Biochemist: The target is a DUF433 domain-containing protein from Cyanophyceae: MTHQELETQLLALTPTEKAEAIQILTQTLNQGSYRITKTPGVCGSEACIANTRIPIWLLVESRRLGITEAQLLNDYPHISAADLVNAWAYANAHPEEIAAAIDKNEAA

The starting binder is a nanobody, numbered sequentially rather than by an antibody scheme: QLQLVESGGGLVQAGGSMRLSCAASGSVSLKSAGWHRQAPGKQRELVAAIISGYTFYDDSVKGRFTISRDNTKNTVYLQMNSLKVEDTAVYYCARLSSTDPSYKYWGQGTQVTVSS

Structure prediction before any mutation:
Amino acid sequence: MTHQELETQLLALTPTEKAEAIQILTQTLNQGSYRITKTPGVCGSEACIANTRIPIWLLVESRRLGITEAQLLNDYPHISAADLVNAWAYANAHPEEIAAAIDKNEAA
Amino acid sequence: QLQLVESGGGLVQAGGSMRLSCAASGSVSLKSAGWHRQAPGKQRELVAAIISGYTFYDDSVKGRFTISRDNTKNTVYLQMNSLKVEDTAVYYCARLSSTDPSYKYWGQGTQVTVSS
């Protein structure tokens, strides 16, 4: 579906349908981000899995270097498969942020 | 132009030790790098990785291999202890491209042969 096709479909919705779509989309996005936090003094304020010191950029780099999801869950037993799914969704939604974090850690 | 150069491979008896080195040419950091190996007839597999200060090891080498980095020399090392015949492979150093996230830079590889 193209951007123009999506826009056309969304603009054609009734006010009630628009409200329902917003609620559905908000719930889906919140579920993808609700356990990802940016906390001053934790991970240098970078996006991390909530209640951990595991930054999203680290998970992205690990996967790119060939570390499997099974190996990640084995190495970090306090995170879940859902945490990895949320991390991938976050990285896909914030590609420039994750790339910048990777570059920052390579330059240091 | 980034070039990765592995060194330190050779012949060693089972139970022995060996240290591999990976150096990068140019200004590109090896702060995030991995060691892979490829045995004859097998796919290349990740053995160890260092990503900034975080380390990862394949289960088959945990407790025997140690990856480390010397920031002053821009060099990554793989210390291999208690070597086994099944560790025989060509060992490759790899680094991710900073400009193309789908591309890895590879060295030419160094042969490690463990004899019984």

Structural biologist: The structures and binding changes here are all computed predictions, not measurements.

Biochemist: Is predicted binding better after S32K, or not?

Structural biologist: Better, yes. In the binder's CDR1, S32 hydrogen-bonds to target E106. Lysine reaches farther and forms salt bridges with target E61 and E106, so a positive charge probably suits this acidic patch. CDR2 also gains hydrogen bonds, while binder P101 loses its bond to target R64. This becomes the working design.

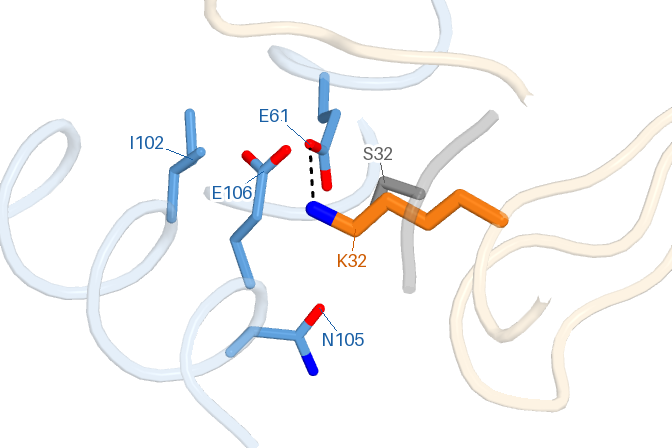
S32K beside target E61, I102, N105 and E106, with the old side chain gray, the new one orange and the target's residues blue. Here and below, any dashes link polar atoms that lie close in one sampled model; only those that persist from model to model count as bonds in the text.

Biochemist: True or false: relative to the working design, K32S/Y54R is predicted to favor binding.

Structural biologist: False; it is expected to disfavor binding. Serine gives up the salt bridges to target E61 and E106. In CDR2, arginine keeps tyrosine's contacts with target L58 and the R53 backbone but loses those with P55 and Y76. Either edit could contribute, and neither is kept.

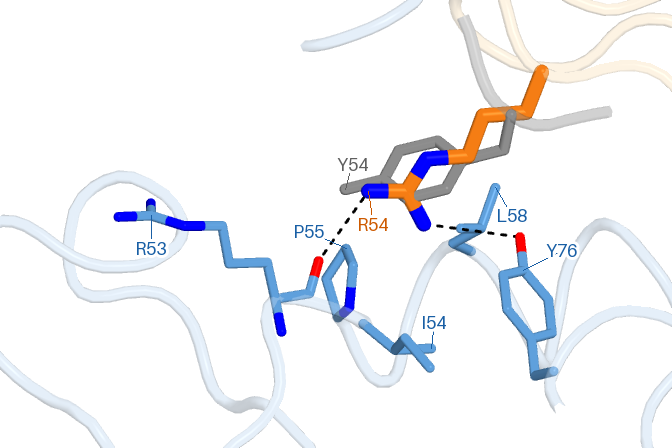
Y54R with target R53, P55, L58 and Y76.

Biochemist: How does predicted affinity change with I51T?

Structural biologist: Predicted affinity falls sharply. I51, in CDR2, nestles against target L58, S62 and L65. Threonine is smaller and more polar, and probably covers those leucines poorly, although the variant has no reliable bound structure to inspect. Isoleucine stays.

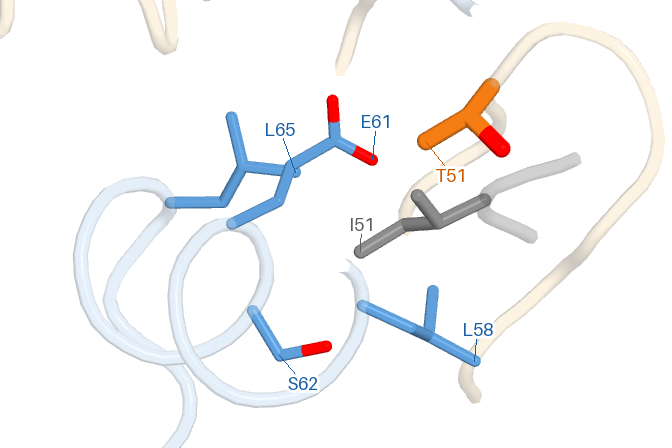
I51T with target L58, E61, S62 and L65.

Biochemist: Is the L96G design predicted to bind less well than the working design?

Structural biologist: No, about as well, by prediction. L96 in CDR3 rests on target L65, which glycine hardly reaches. Binder K32 and Y103 pick up contact with that leucine, perhaps compensating. The edit isn't carried forward.

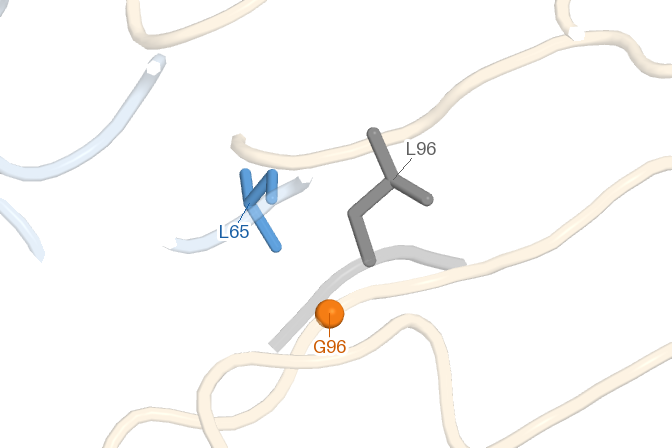
L96G beside target L65.

Biochemist: Does F56R/L96H improve modelled binding, or not?

Structural biologist: It doesn't. Modelled binding is far worse, with no dependable placement on the target. F56 in CDR2 lies among target L58, S62, I67, L72 and Y76, a largely hydrophobic setting that probably suits arginine poorly. But histidine also replaces the leucine touching target L65, so I can't separate the effects. Both are dropped.

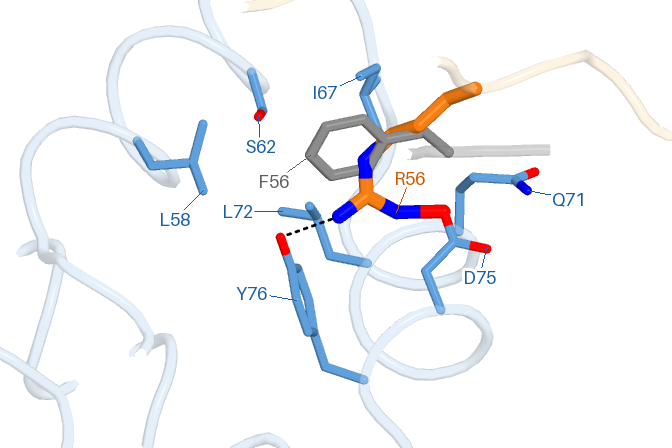
F56R among target L58, S62, I67, L72 and Y76.

Biochemist: True or false: T55F/F56R would favor binding in the model.

Structural biologist: False; it is predicted to disfavor binding strongly, and no convincing complex emerges. Binder T55 hydrogen-bonds to target Y76 through its own backbone, which phenylalanine could in principle still do. That makes losing the neighboring F56 ring the likelier cause, though it isn't isolated. The working design stands.

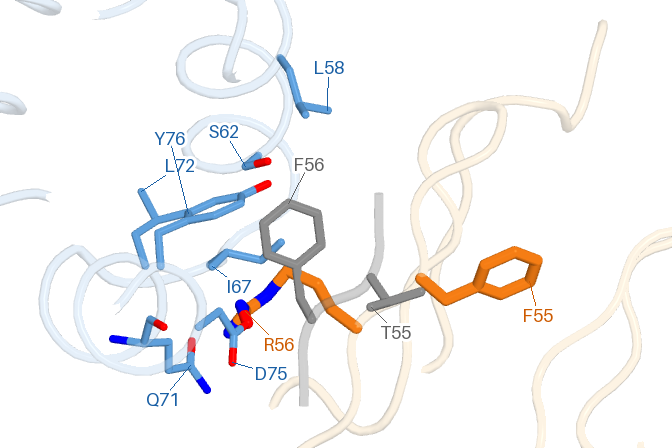
T55F/F56R with target L58, I67, D75 and Y76.

Biochemist: Describe the change in predicted affinity from T99N.

Structural biologist: Predicted affinity holds about steady. T99 in CDR3 only grazes target D103 and E106, whereas asparagine hydrogen-bonds to D103. Such a bond may do little more than replace one to water. Threonine stays.

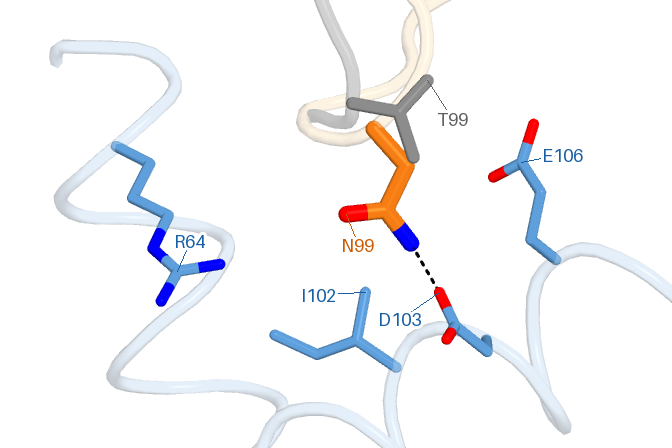
T99N near target R64, I102, D103 and E106.

Biochemist: Does the Y57N design bind less well in the prediction?

Structural biologist: No, it is expected to bind about as well. This CDR2 residue uses its backbone to hydrogen-bond to target D75, and asparagine does the same, so the ring seems dispensable. The edit isn't adopted.

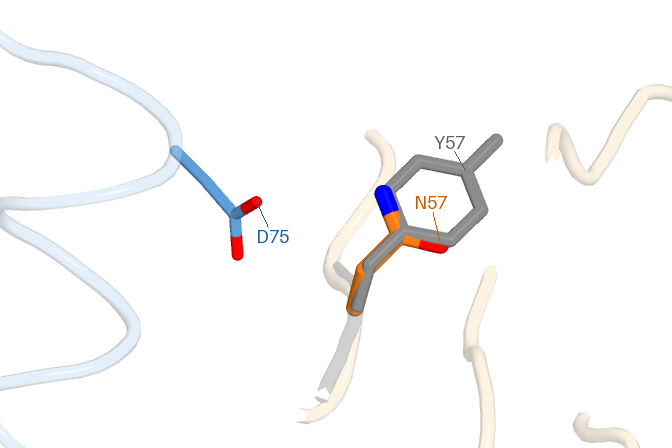
Y57N beside target D75.

Biochemist: Is computed binding better after I51F, or not?

Structural biologist: No, computed binding is worse. Phenylalanine keeps isoleucine's contacts with target L58, S62 and L65 and adds E61 and I67. However, binder Y54 and T55 lose their hydrogen bonds, and F56 loses touch with target S62. The bulkier ring may displace the rest of CDR2, so I51 remains.

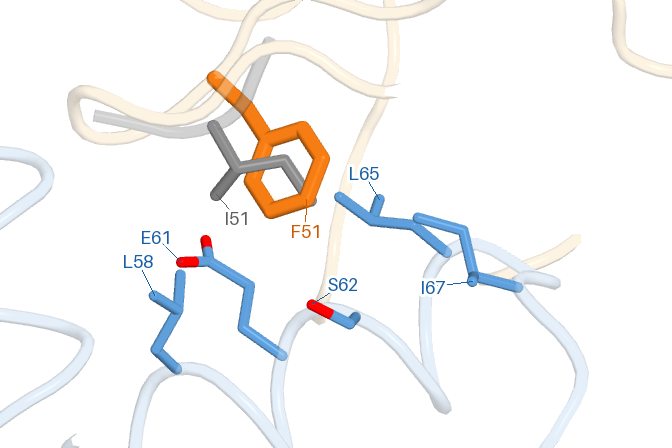
I51F among target L58, E61, S62, L65 and I67.

Biochemist: True or false: K31Y/Y54R is expected to favor binding.

Structural biologist: False; predicted binding is much weaker. In the working design, CDR1's K31 hydrogen-bonds to the backbone of target N105, while binder Y54 lies against target P55, L58 and Y76. Both sites may be disturbed, but without a trustworthy structure for the variant, contacts can't settle the cause. Neither edit is kept.

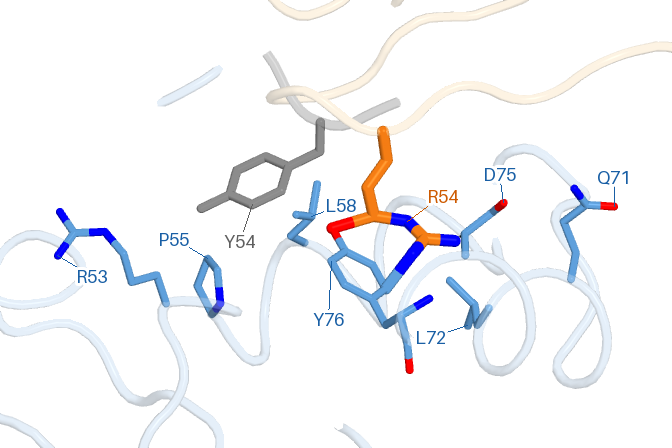
Y54R with target R53, P55, L58 and Y76.

Biochemist: What happens to predicted affinity with Y54L?

Structural biologist: Predicted affinity falls. Leucine still touches target L58 and Y76, but loses P55 and the hydrogen bond to the R53 backbone. Binder I51 also trades contact with target L58 for I67. Hydrophobicity alone apparently can't replace tyrosine's broad ring and hydroxyl, so Y54 stays.

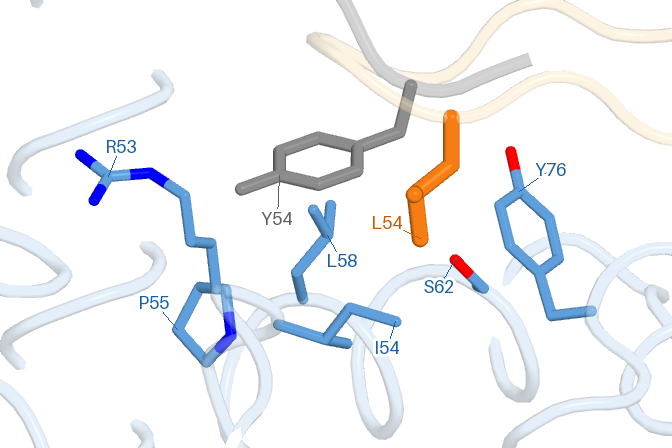
Y54L beside target R53, P55, L58 and Y76.

Biochemist: Is K32Y/T55V modelled to bind less well than the working design?

Structural biologist: Yes, less well in the model. Tyrosine lies against target W57, E61 and E106 and hydrogen-bonds to the backbone of I102 and E106, but it can't make lysine's salt bridges. Valine preserves the backbone bond to target Y76. I suspect the lost charge, although valine may contribute. Both are set aside.

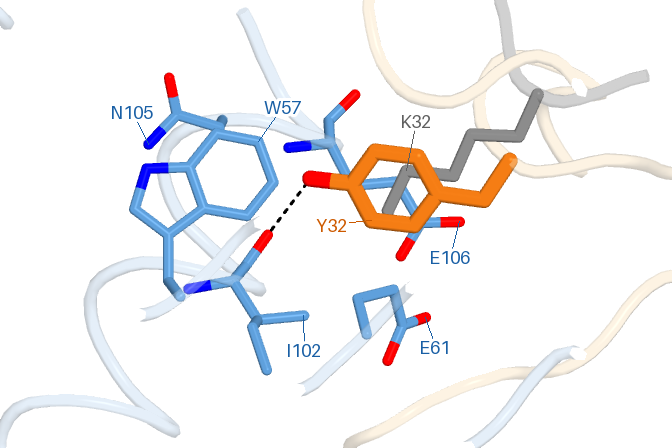
K32Y with target W57, E61, I102 and E106.

Biochemist: Is predicted binding better after F56R/S98I, or not?

Structural biologist: No, it's predicted to be far worse, and the bound arrangement is uncertain. S98 in CDR3 hydrogen-bonds to target E61, which isoleucine's side chain can't do, and arginine again replaces the ring against target I67 and its neighbors. The designs containing F56R fare alike, which casts suspicion on it, but each has another edit too. Neither is retained.

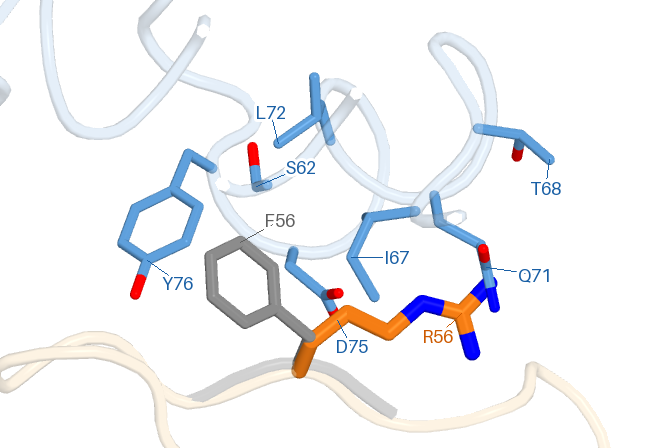
F56R near target I67, Q71, L72 and Y76, with the variant laid onto the earlier design's pose.

Biochemist: True or false: K104L would favor binding in the model.

Structural biologist: True, predicted binding improves. K104 in CDR3 has no consistent partner in the working design, whereas leucine settles against target L65. Binder H36 also gains a hydrogen bond to that residue's backbone, and binder K31 gains contact with target E106. Covering a target leucine with a nonpolar side chain plausibly helps. K104L joins S32K in the working design.

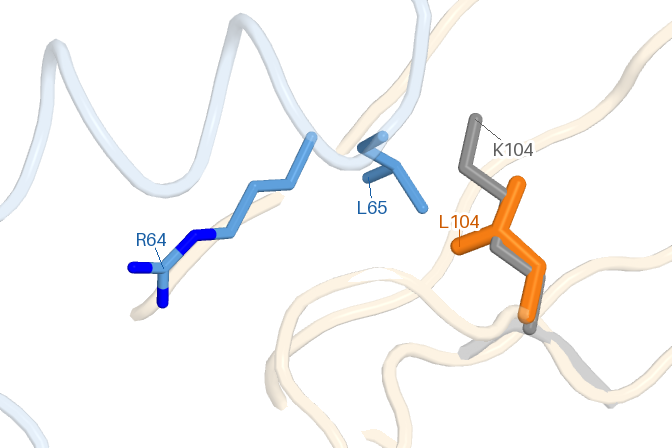
K104L beside target R64 and L65, with the old binder laid onto the new pose.

Biochemist: Describe the change in predicted affinity from K31R/K32S.

Structural biologist: Predicted affinity rises. K31 hydrogen-bonds to the target backbone at N105 and A108; arginine instead lies along target E61, I102 and E106 and forms a salt bridge with E61, despite the like charge of target R64 nearby. Serine surrenders K32's salt bridges but hydrogen-bonds to the same glutamates and touches target L65. Arginine seems to take over the charged role, though the gain belongs to the pair. Both enter the working design.

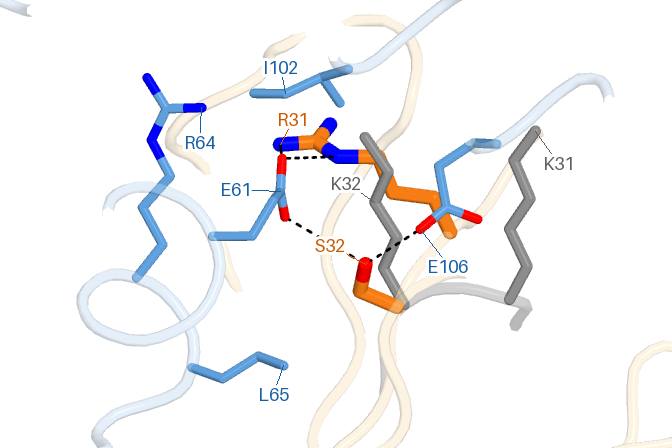
K31R/K32S with target E61, R64, L65, I102 and E106, with the old binder laid onto the new pose.

Biochemist: Is the S102D design expected to bind less well?

Structural biologist: No, predicted binding is about equal. S102 in CDR3 scarcely meets target R64. Aspartate forms a salt bridge with it, but binder P101 loses its backbone hydrogen bond to that arginine, so the changes may cancel. Serine stays.

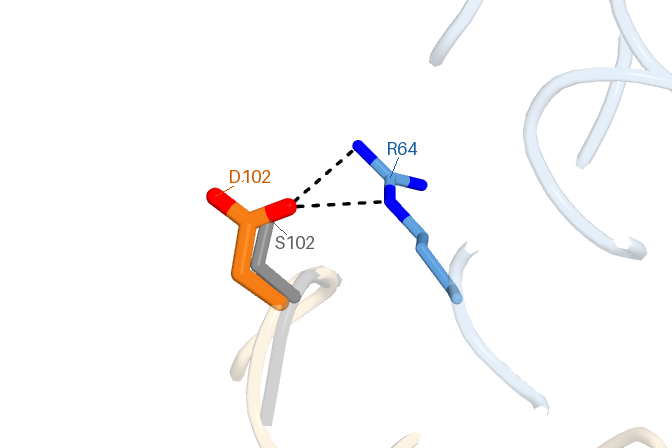
S102D beside target R64.

Biochemist: Is modelled binding better after Y54K, or not?

Structural biologist: No, modelled binding is far worse. Y54 now rests on target W57 and L58, and lysine leaves them for Y76. Binder R31 also loses its salt bridge with target E61. A flexible, charged chain probably substitutes poorly for the ring, with effects reaching CDR1. The edit is dropped.

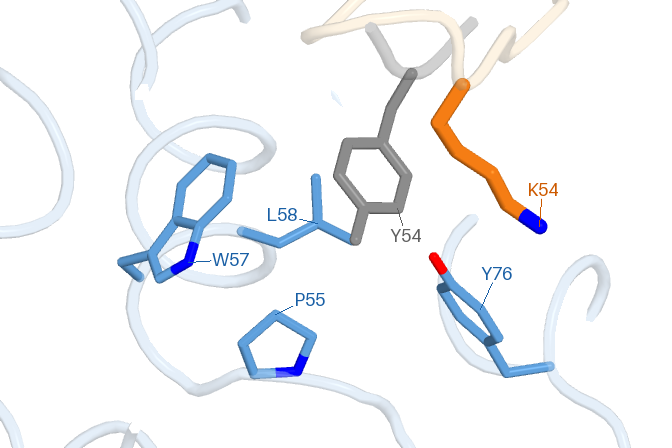
Y54K with target P55, W57, L58 and Y76.

Biochemist: True or false: I51H/L104Y is predicted to favor binding.

Structural biologist: False; expected binding drops steeply, with no reliable complex. I51 sits among target W57, L58, E61, S62 and L65, while binder L104 now only brushes target R64 and L65. A polar ring at the more enclosed position is the likelier problem, but tyrosine can't be excluded. Neither is kept.

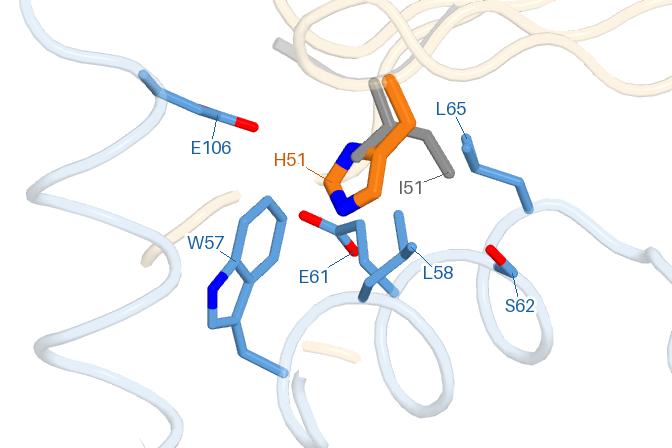
I51H among target W57, L58, E61, S62 and L65.

Biochemist: Which design is best overall?

Structural biologist: The one carrying K31R/K104L, with binder position 32 back at its original serine. It is predicted to bind far better than the start, and its interface is modelled with confidence.

Its sequence is: QLQLVESGGGLVQAGGSMRLSCAASGSVSLRSAGWHRQAPGKQRELVAAIISGYTFYDDSVKGRFTISRDNTKNTVYLQMNSLKVEDTAVYYCARLSSTDPSYLYWGQGTQVTVSS

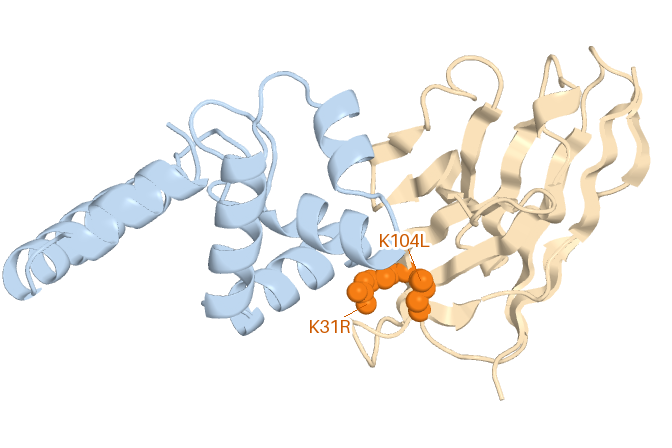
The whole final complex, with the target pale blue, the binder pale orange and the side chains that differ from the start as orange spheres.

Biochemist: So what does this target want from a binder?

Structural biologist: The predictions favor a closely fitted, hydrophobic CDR2. Isoleucine at binder position 51 covers the target helix from W57 to L65, and does better than either threonine or phenylalanine. Tyrosine at binder 54 rests on target W57 and L58, and phenylalanine at binder 56 meets target I67, Q71 and D75.

They also favor a positive CDR1 side chain that reaches target E61, best supplied here by binder R31 with a small hydrogen-bonding serine beside it. Near target L65, leucine is preferred to lysine at binder 104, although its final contact is light. The framework takes part too, with binder L46 against target L65 to I67, and binder K62 and R69 paired with target D75 and E106 respectively, but no edit tests their importance.

The predictions argue against polar or bulkier replacements at binder 51, against leucine or a positive charge at 54, and probably against arginine at 56. The single edits at binder 57, 96, 99 and 102 make little difference, even when they add a hydrogen bond or salt bridge, so a new contact has to be weighed against whatever it displaces.